# Editing a nanobody against a REP-associated tyrosine transposase

The target was a REP-associated tyrosine transposase from Gammaproteobacteria.

Target sequence: MSRYRRAHVPGATYFFTVNLLNRRSDLLVRHVDLLRETVRATRSRHPFHIDAWVVLPDHMHCVWTLPDGNADFALRWKVIKFAFARRLPKTEILTATQRSRGERGIWQRRYWEHLIQDELDYRHHVDYVHRKYAIHEHHLLTAGCFV

Starting nanobody, numbered sequentially along the chain: QVQLQESGGGLVQAGGSLTLSCAVSGLTSSVNALGWFRQAPGKEREFVAAIDTISSSTYYTDSVKGRFTISRDNAKNTVFLQMNSLKPEDTAVYYCAAFSGGTSSFDFGVDAVDYWGQGTQVTVSS

Predicted starting complex, target first:
């Protein structure tokens, strides 16, 4: 039994929550431009449509639609997480654990994945992402939608 | 920080009903589901039920389907587990749980739980 085998649907739409390992960090918003660049570079090699994406200080939520014939969101996350962690300024790598573990010292290893079931489910998740963006833009001055 | 406080446990006869409550405070947007686990004496903690915080979709382990119902009162930040047709094998400590670690909406394991309640004892007598 594997949780990822049941989510392997080519061309489908997925909701994700992805967390930093340090849940008190604001690293994602401090380096949101690096994250944007990393996502753009990843999409160039491994296309997917961004339906919605919000970046919060220590986690992010997004809705992606994968291309027809492709269900490999795990590869896309692997590339994004690795590229972001590798390109962080050395001033952000503060512990021996972070230095020795690479991207696993930055990111929580697992992430929440949800296969969007229908139009109502899609709307619920996209509205959720937009609501989180609106709240944090008001209060934290960060978070952007990726286009 | 997320805090979970269970209540409503107790002693009940087989065939009876009981409602567990979990008061949730400090809920963050990184929490994708709330739910219940249970641990019988000498056994590992096992998944019982979960509710998705966005869609309100519900999930149950097979042994409780049709007997237990999970629900949520968003206004009060409270999660409920309605337990009907209770059996002696339902005897366990029941734990409220919050899922912000990695899982899929169809695969709820203990390793996906970031926050646990203290537990409430449910005892079903024959």
């Amino acid at each position: 039994m594997s949780r990822y085998r049941r989510a392997h649907v080519p061309g489908a739409t997925y909701f994700f929550t992805v967390n930093l390992l340090n849940r008190r960090s604001d690293l994602l918003v401090r380096h949101v431009d690096l994250l944007r660049e990393t996502v753009r570079a990843t999409r160039s090699r491994h296309p997917f449509h961004i339906d919605a994406w919000v970046v919060l200080p220590d986690h992010m939520h997004c809705v992606w639609t994968l291309p027809d014939g492709n269900a490999d969101f795990a590869l896309r996350w692997k590339v994004i997480k690795f590229a972001f962690a590798r390109r962080l300024p050395k001033t952000e790598i503060l512990t021996a654990t972070q230095r020795s573990r690479g991207e696993r010292g930055i990111w929580q290893r697992r992430y929440w994945e949800h296969l969007i079931q229908d139009e109502l489910d899609y709307r619920h998740h996209v509205d959720y992402v937009h609501r989180k963006y609106a709240i944090h833009e008001h209060h934290l001055l960060t978070a952007g939608c990726f286009v | 920080q997320v805090q979970l406080q269970e209540s409503g446990g107790g002693l009940v006869q087989a065939g009876g009903s009981l409602t567990l409550s979990c008061a949730v405070s400090g809920l963050t947007s990184s929490v994708n589901a709330l739910g219940w686990f249970r641990q019988a004496p000498g056994k590992e903690r096992e998944f019982v039920a979960a509710i998705d915080t966005i869609s309100s979709s519900t999930y149950y382990t097979d042994s409780v389907k049709g007997r237990f119902t999970i629900s949520r009162d968003n206004a009060k930040n409270t999660v409920f587990l309605q337990m009907n047709s209770l059996k002696p094998e339902d005897t366990a400590v029941y734990y409220c749980a919050a899922f912000s670690g990695g899982t899929s909406s169809f695969d709820f394991g203990v390793d996906a739980v970031d926050y646990w309640g203290q537990g409430t004892q449910v005892t079903v007598s024959s």

All structures and binding effects described here were computed rather than measured.

## Step 1: Ser30→Thr

Ser30, in the nanobody's CDR1, hydrogen-bonded to target Arg23 and rested against His59. Threonine was predicted to leave complex formation unaffected, so serine stayed. Thr30 kept both contacts and added packing against Arg23, but the salt bridge from binder Asp111 to target Arg110 disappeared, perhaps cancelling any gain.

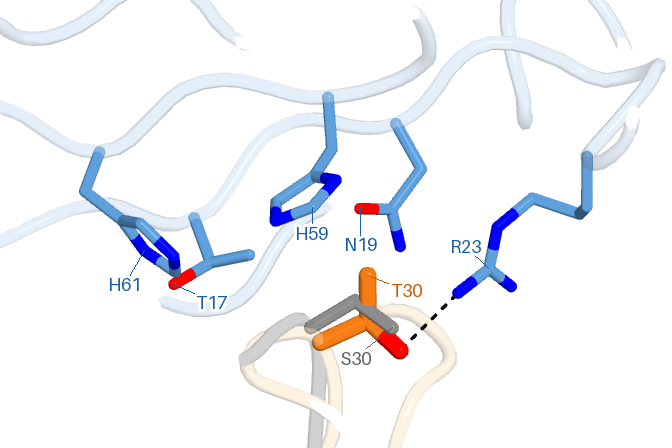
Ser30→Thr near target Arg23 and His59, with the old side chain gray, the new one orange and target residues blue. Here and below, any dashes link polar atoms that lie close in one sampled model; the description keeps to bonds found in a majority of the models.

## Step 2: Ser55→Asn

Ser55, in CDR2, only grazed target Asp121, His124 and His125. Asparagine appeared to boost predicted binding and was kept. It hydrogen-bonded to Asp121 and lay against His125, so the longer amide side chain probably reached a helical surface that serine could not engage.

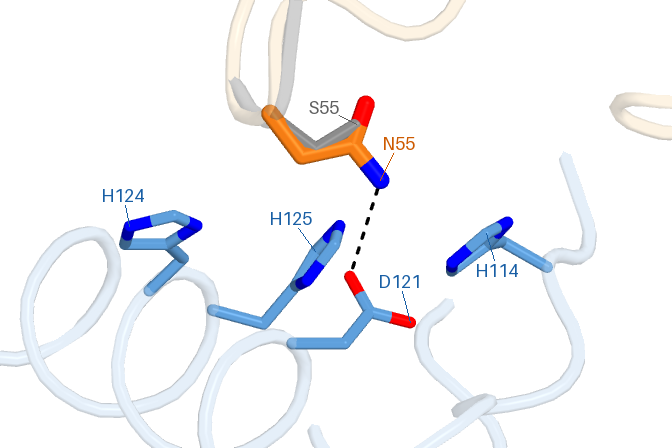
Ser55→Asn beside target Asp121, His124 and His125.

## Step 3: Gly102→Lys + Thr103→Ser + Phe106→Gly

In CDR3, the Gly102 backbone bonded to target Arg110, Thr103 contacted target Trp112 and paired backbones with Glu113, and Phe106 brushed target Gln117. Introducing all three edits gave tighter modelled binding, and they were carried forward.

Lys102 paired backbones with target Tyr111, lay against Trp112 and bonded to the Glu113 backbone. Ser103 and Gly106 made little contact, while binder Ser100 gained a bond to target Gln108. Lysine's hydrocarbon stem and polar tip plausibly suited this site, though no edit was isolated.

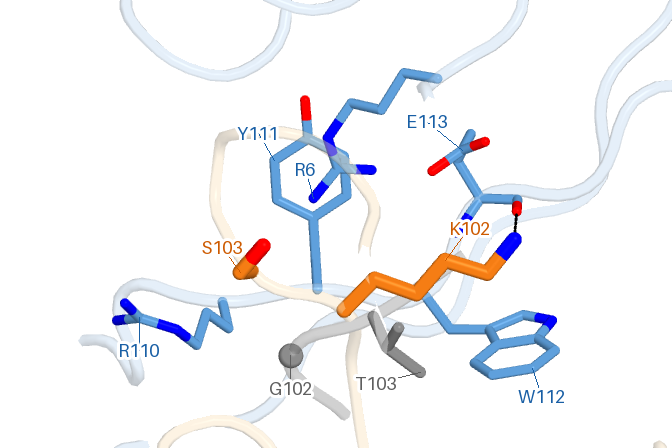
Gly102→Lys + Thr103→Ser along target Arg110, Tyr111, Trp112 and Glu113.

## Step 4: Ser100→Thr

Ser100, in CDR3, hydrogen-bonded to target Arg23 and Gln108. The prediction was that threonine likely favored complex formation, and it joined the best design so far. It held the Gln108 bond and exchanged the Arg23 bond for a backbone bond to target Asn19. Its branched side chain may have steadied the loop while preserving a useful hydroxyl.

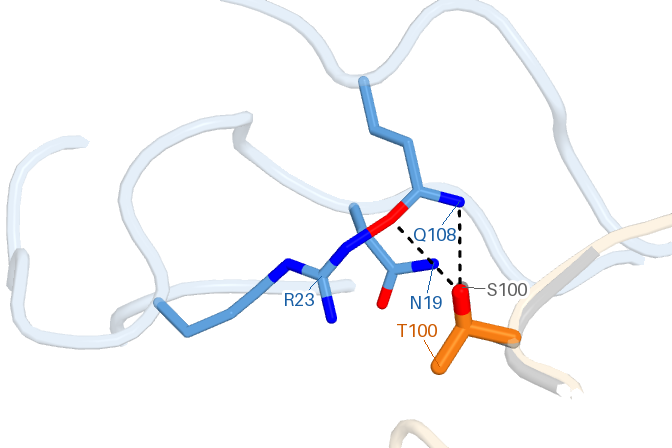
Ser100→Thr among target Asn19, Arg23 and Gln108.

## Step 5: Ser30→Val

By this point binder Ser30 simply leaned on target His59. Valine appeared neutral for computed binding and was not adopted. It added contact with target Asn19, but the similar results for serine, threonine and valine suggested a position tolerant of small, uncharged residues.

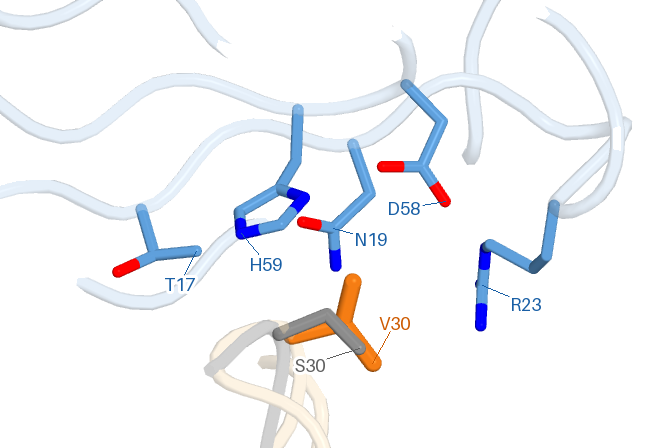
Ser30→Val near target Asn19 and His59.

## Step 6: Ser30→Asp + Asp111→Ser + Tyr115→Asp

Binder Ser30 touched target His59, while in CDR3, Asp111 formed a salt bridge with target Arg110 and Tyr115 skimmed target Arg23. With these edits, predicted binding was looser, and they were dropped.

Asp30 formed a salt bridge with Arg23, Ser111 made a backbone bond to Arg110, and Asp115 had no stable partner. Binder Asp114 took over the Arg110 bridge, but Asn32 lost its packing against target Thr17, and Thr100 its bond to target Gln108. The new charge pairs apparently did not repay the disturbance.

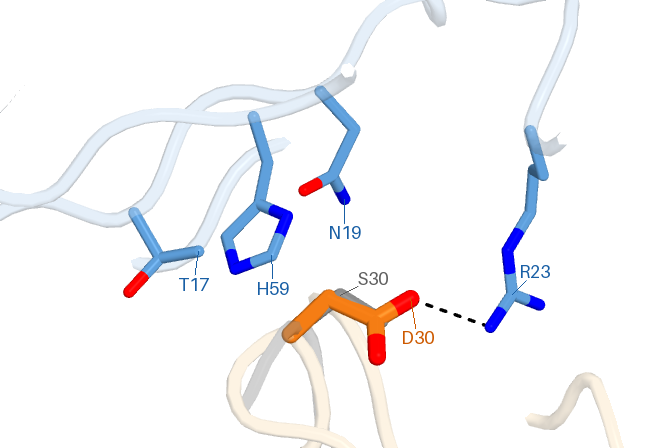
Ser30→Asp near target Arg23 and His59.

## Step 7: Asn32→Leu + Lys102→Gly + Asp111→Ser

Asn32, in CDR1, bonded to target Thr17 and nestled against it and Trp112. Binder Lys102 engaged target Tyr111 through Glu113, and binder Asp111 paired with target Arg110. The combination likely left modelled complex formation unaffected and was set aside.

Leu32 contacted target Phe15, Thr17 and Trp112, and Ser111 hydrogen-bonded to Arg110. Gly102 paired backbones with Tyr111 and Glu113, and binder Ser103 and Ser104 added bonds to Glu113. These replacements may have offset the losses.

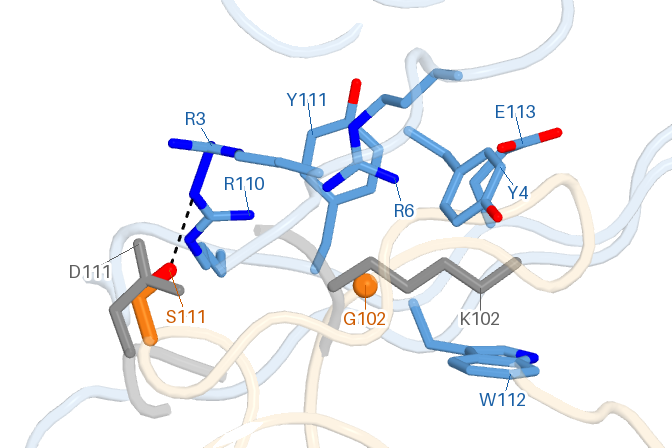
Lys102→Gly + Asp111→Ser beside target Arg110 through Glu113.

## Step 8: Phe108→Ala

Phe108, in CDR3, sat against target Tyr4 and Trp112. Alanine appeared to compromise predicted binding, so phenylalanine remained. Ala108 still touched Tyr4 but no longer reached Trp112. New contacts elsewhere, with target Met1 and Arg6, seemed a poor substitute for that aromatic packing.

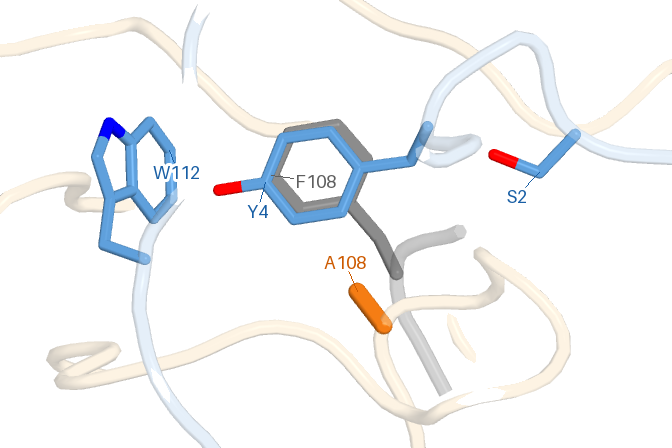
Phe108→Ala near target Tyr4 and Trp112.

## Step 9: Asn32→Trp

Binder Asn32 lay against target Thr17 and Trp112, hydrogen-bonding to the former. Introducing tryptophan gave far looser predicted binding, and it was discarded. No reliable pose emerged. Since leucine had been tolerated in a combination, the indole's bulk was a likelier cause than the missing amide.

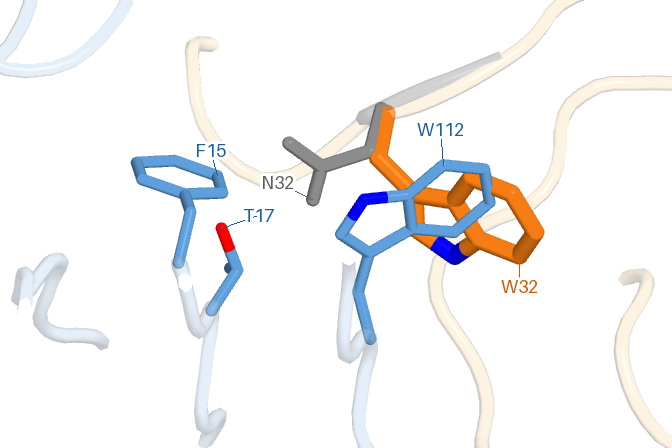
Asn32→Trp laid onto the earlier pose, near target Phe15, Thr17 and Trp112.

## Step 10: Ser29→Ala + Gly101→Asn + Ser104→Ala

Ser29, in CDR1, bonded to target His59 and, through its backbone, His61, and also touched Lys132. In CDR3, Gly101 and Ser104 made only glancing contacts around target Arg110. The set was predicted to strongly disfavor complex formation and was rejected.

The nanobody could not be placed with confidence. Removing the Ser29 hydroxyl or adding a side chain at 101 could have been responsible, but the effects could not be separated.

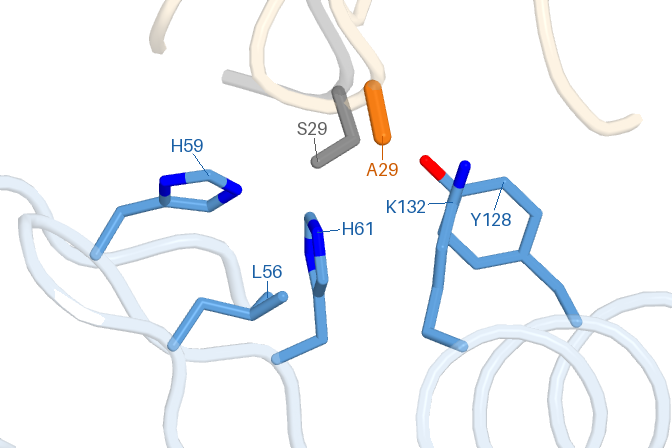
Ser29→Ala laid onto the earlier pose, near target His59, His61 and Lys132.

## Step 11: Ile54→Met + Tyr59→Arg + Ser105→Tyr

In CDR2, Ile54 sat against target Phe15, His125 and Tyr128, and Tyr59 against target Tyr4. Ser105, in CDR3, grazed target Arg5 and Arg6. Together the edits appeared to compromise computed binding severely, and none was kept.

The pose was too uncertain to read contacts from. Altering two packing residues while enlarging a third position may have spoiled the fit in several places.

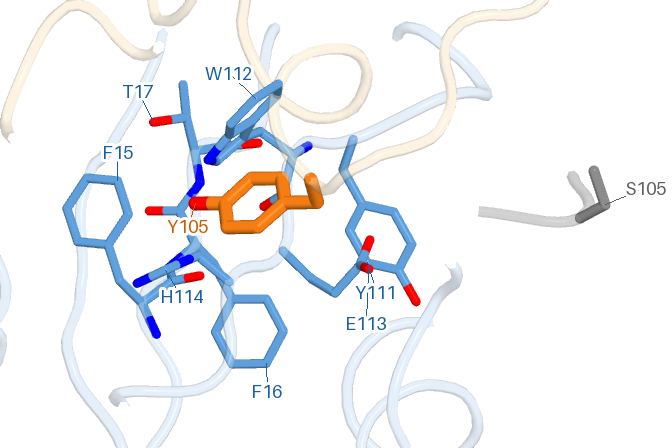
Ser105→Tyr laid onto the earlier pose, near target Phe15, Trp112 and His114.

## Step 12: Ser29→Leu + Asn32→Met + Ile54→Trp

Binder Ser29 bonded to target His59 and His61, Asn32 bonded to target Thr17, and Ile54 met target Phe15, His125 and Tyr128. With all three replaced, expected binding was far looser, and the best design so far stood.

No trustworthy complex was obtained. Every edit enlarged a residue already in contact, so crowding was plausible, as was the loss of side-chain hydrogen bonds.

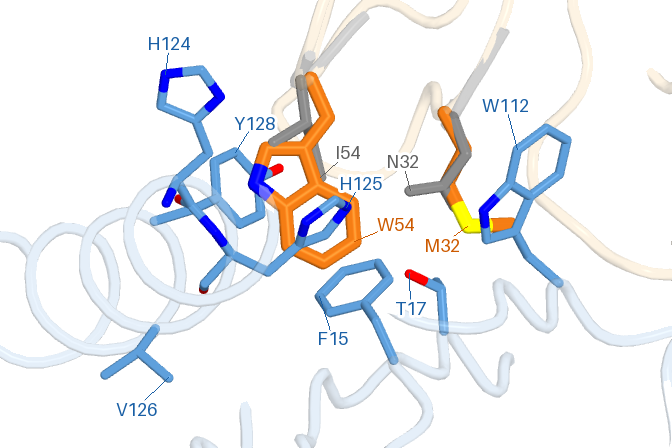
Ile54→Trp + Asn32→Met laid onto the earlier pose, near target Phe15, Thr17, Trp112 and Tyr128.

## Step 13: Gly101→Leu

Binder Gly101 lightly touched target Gln108, Arg110, Tyr111 and Trp112. Leucine likely disfavored complex formation, by a large predicted margin, and glycine was retained.

Leu101 packed against Arg110 and Tyr111, but binder Asn32 lost its packing with target Thr17, Thr100 its bond to Gln108, and Phe108 its contact with Trp112. Glycine probably supplied the clearance or backbone shape that let those residues seat.

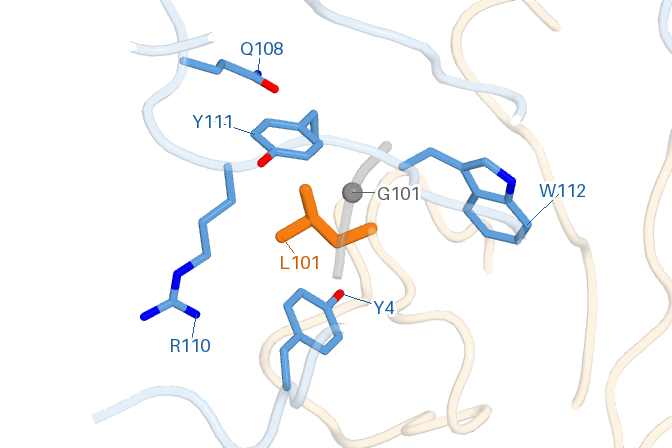
Gly101→Leu beside target Gln108, Arg110, Tyr111 and Trp112.

## Step 14: Ser30→Val + Ser105→Lys + Ala112→Gly

Binder Ser30 rested on target His59, Ser105 brushed target Arg5 and Arg6, and Ala112, in CDR3, had no lasting contact. The trio appeared to boost modelled binding and became the best design so far.

Val30 touched target Asn19 and His59, while Lys105 and Gly112 had no consistent partners. Binder Tyr115 gained a bond to target Arg23. Ser29 lost its backbone bond to target His61 and its contact with Lys132, and Thr100 its backbone bond to Asn19. Valine alone had been neutral, and the contacts did not clearly explain the gain.

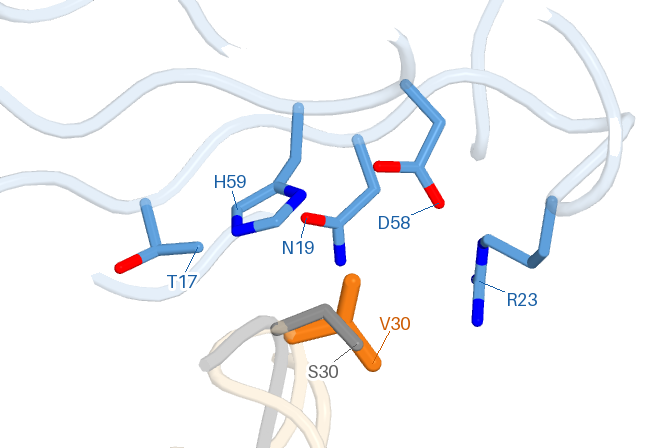
Ser30→Val near target Asn19, Arg23 and His59.

## Step 15: Ile54→Val

Binder Ile54 still lay against target Phe15, His125 and Tyr128. Introducing valine loosened predicted binding greatly, so isoleucine stayed. There was no dependable pose to inspect, but a side chain one carbon shorter may have underfilled the space among those rings.

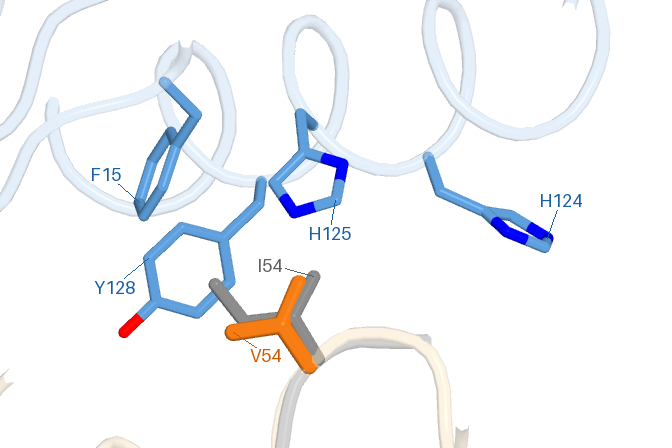
Ile54→Val laid onto the earlier pose, among target Phe15, His125 and Tyr128.

## Step 16: Ile54→Leu

This edit swapped binder Ile54, against the same three target rings, for its isomer. Leucine was computed to disfavor complex formation heavily and was rejected. The nanobody adopted a different pose, with Leu54 against target Arg110 and Trp112. Taken with valine, this suggested that the original site needed both isoleucine's size and its branching.

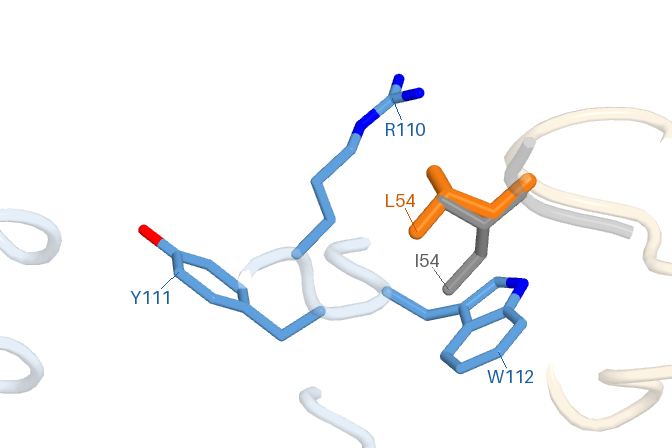
Ile54→Leu near target Arg110, Tyr111 and Trp112, with the old binder laid onto the new pose.

## Step 17: Phe108→Arg

Binder Phe108 rested against target Trp112. Arginine appeared to compromise predicted binding badly and was dropped. Although arginine can stack on tryptophan, here it scarcely met the ring. As with alanine, lost aromatic packing was the likely cost.

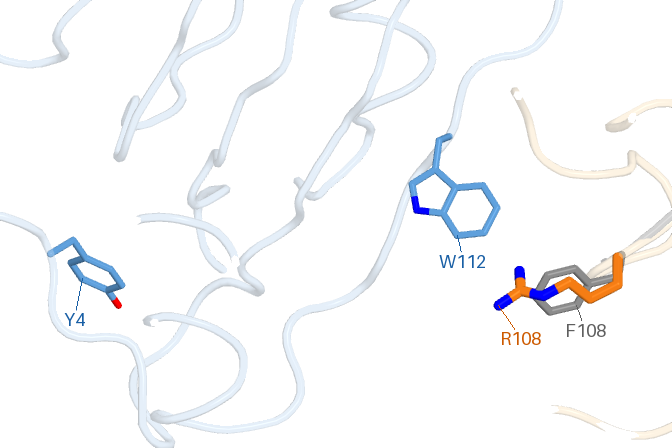
Phe108→Arg near target Tyr4 and Trp112.

## Step 18: Ser104→Asp + Gly106→Ser + Asp107→Trp

In CDR3, Ser104 skimmed target Arg110, Gly106 skimmed target Glu113, and Asp107 had no settled contact. With these edits, modelled binding was far looser, and they were discarded. No convincing pose was found. The sparse original contacts did not explain the drop, though the loop's shape may have changed.

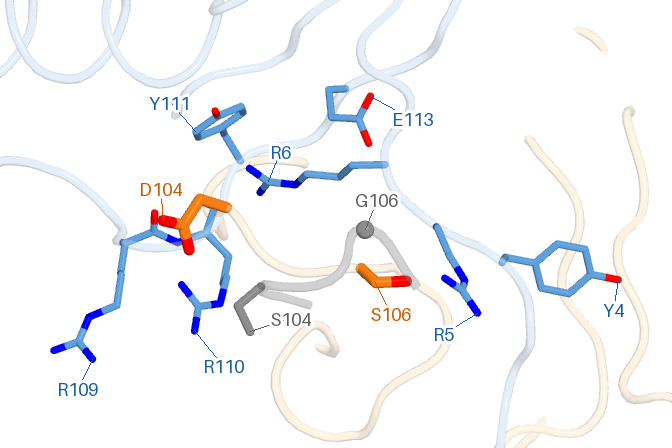
Ser104→Asp + Gly106→Ser laid onto the earlier pose, near target Arg6, Arg110 and Glu113.

## The final design and what the target wants

The best design came from step 14 and carried Ser30→Val + Ser55→Asn + Ser100→Thr + Gly102→Lys + Thr103→Ser + Ser105→Lys + Phe106→Gly + Ala112→Gly. Its predicted binding was far better than the starting nanobody's, with a confidently modelled interface.

Final sequence: QVQLQESGGGLVQAGGSLTLSCAVSGLTSVVNALGWFRQAPGKEREFVAAIDTINSSTYYTDSVKGRFTISRDNAKNTVFLQMNSLKPEDTAVYYCAAFTGKSSKGDFGVDGVDYWGQGTQVTVSS

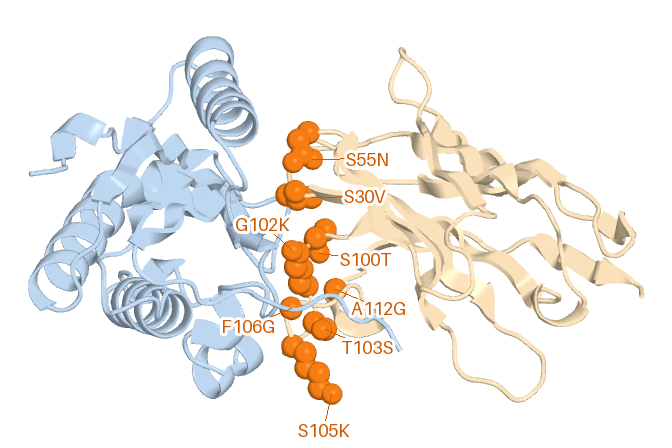
The final complex, with the target pale blue, the binder pale orange and side chains that differ from the start as orange spheres.

The predictions favored close packing at two aromatic sites. Target Phe15, His125 and Tyr128 preferred isoleucine at binder position 54, even over valine or leucine. Target Trp112 preferred phenylalanine at binder position 108, with binder Asn32, Ala33 and Lys102 also gathered around it.

Around these sites, the predictions favored modest polar side chains: binder Asn55 reaching target Asp121, and Thr100 reaching target Gln108. The best model also paired the backbone at binder position 102 with target Tyr111, bonded Ser29 to target His59 and His61, and bonded Asn32 to target Thr17. Binder Asp111 met target Arg110, while Asp114 and Tyr115 met target Arg23, though their separate contributions were not established. Binder position 30 accepted small, uncharged residues.

The predictions argued against bulk at binder positions 32 and 101, removing the ring at 108, and even conservative swaps at 54. They also counselled care with CDR3 residues that hardly touched the target, such as Gly101, where a new contact came at the expense of established ones.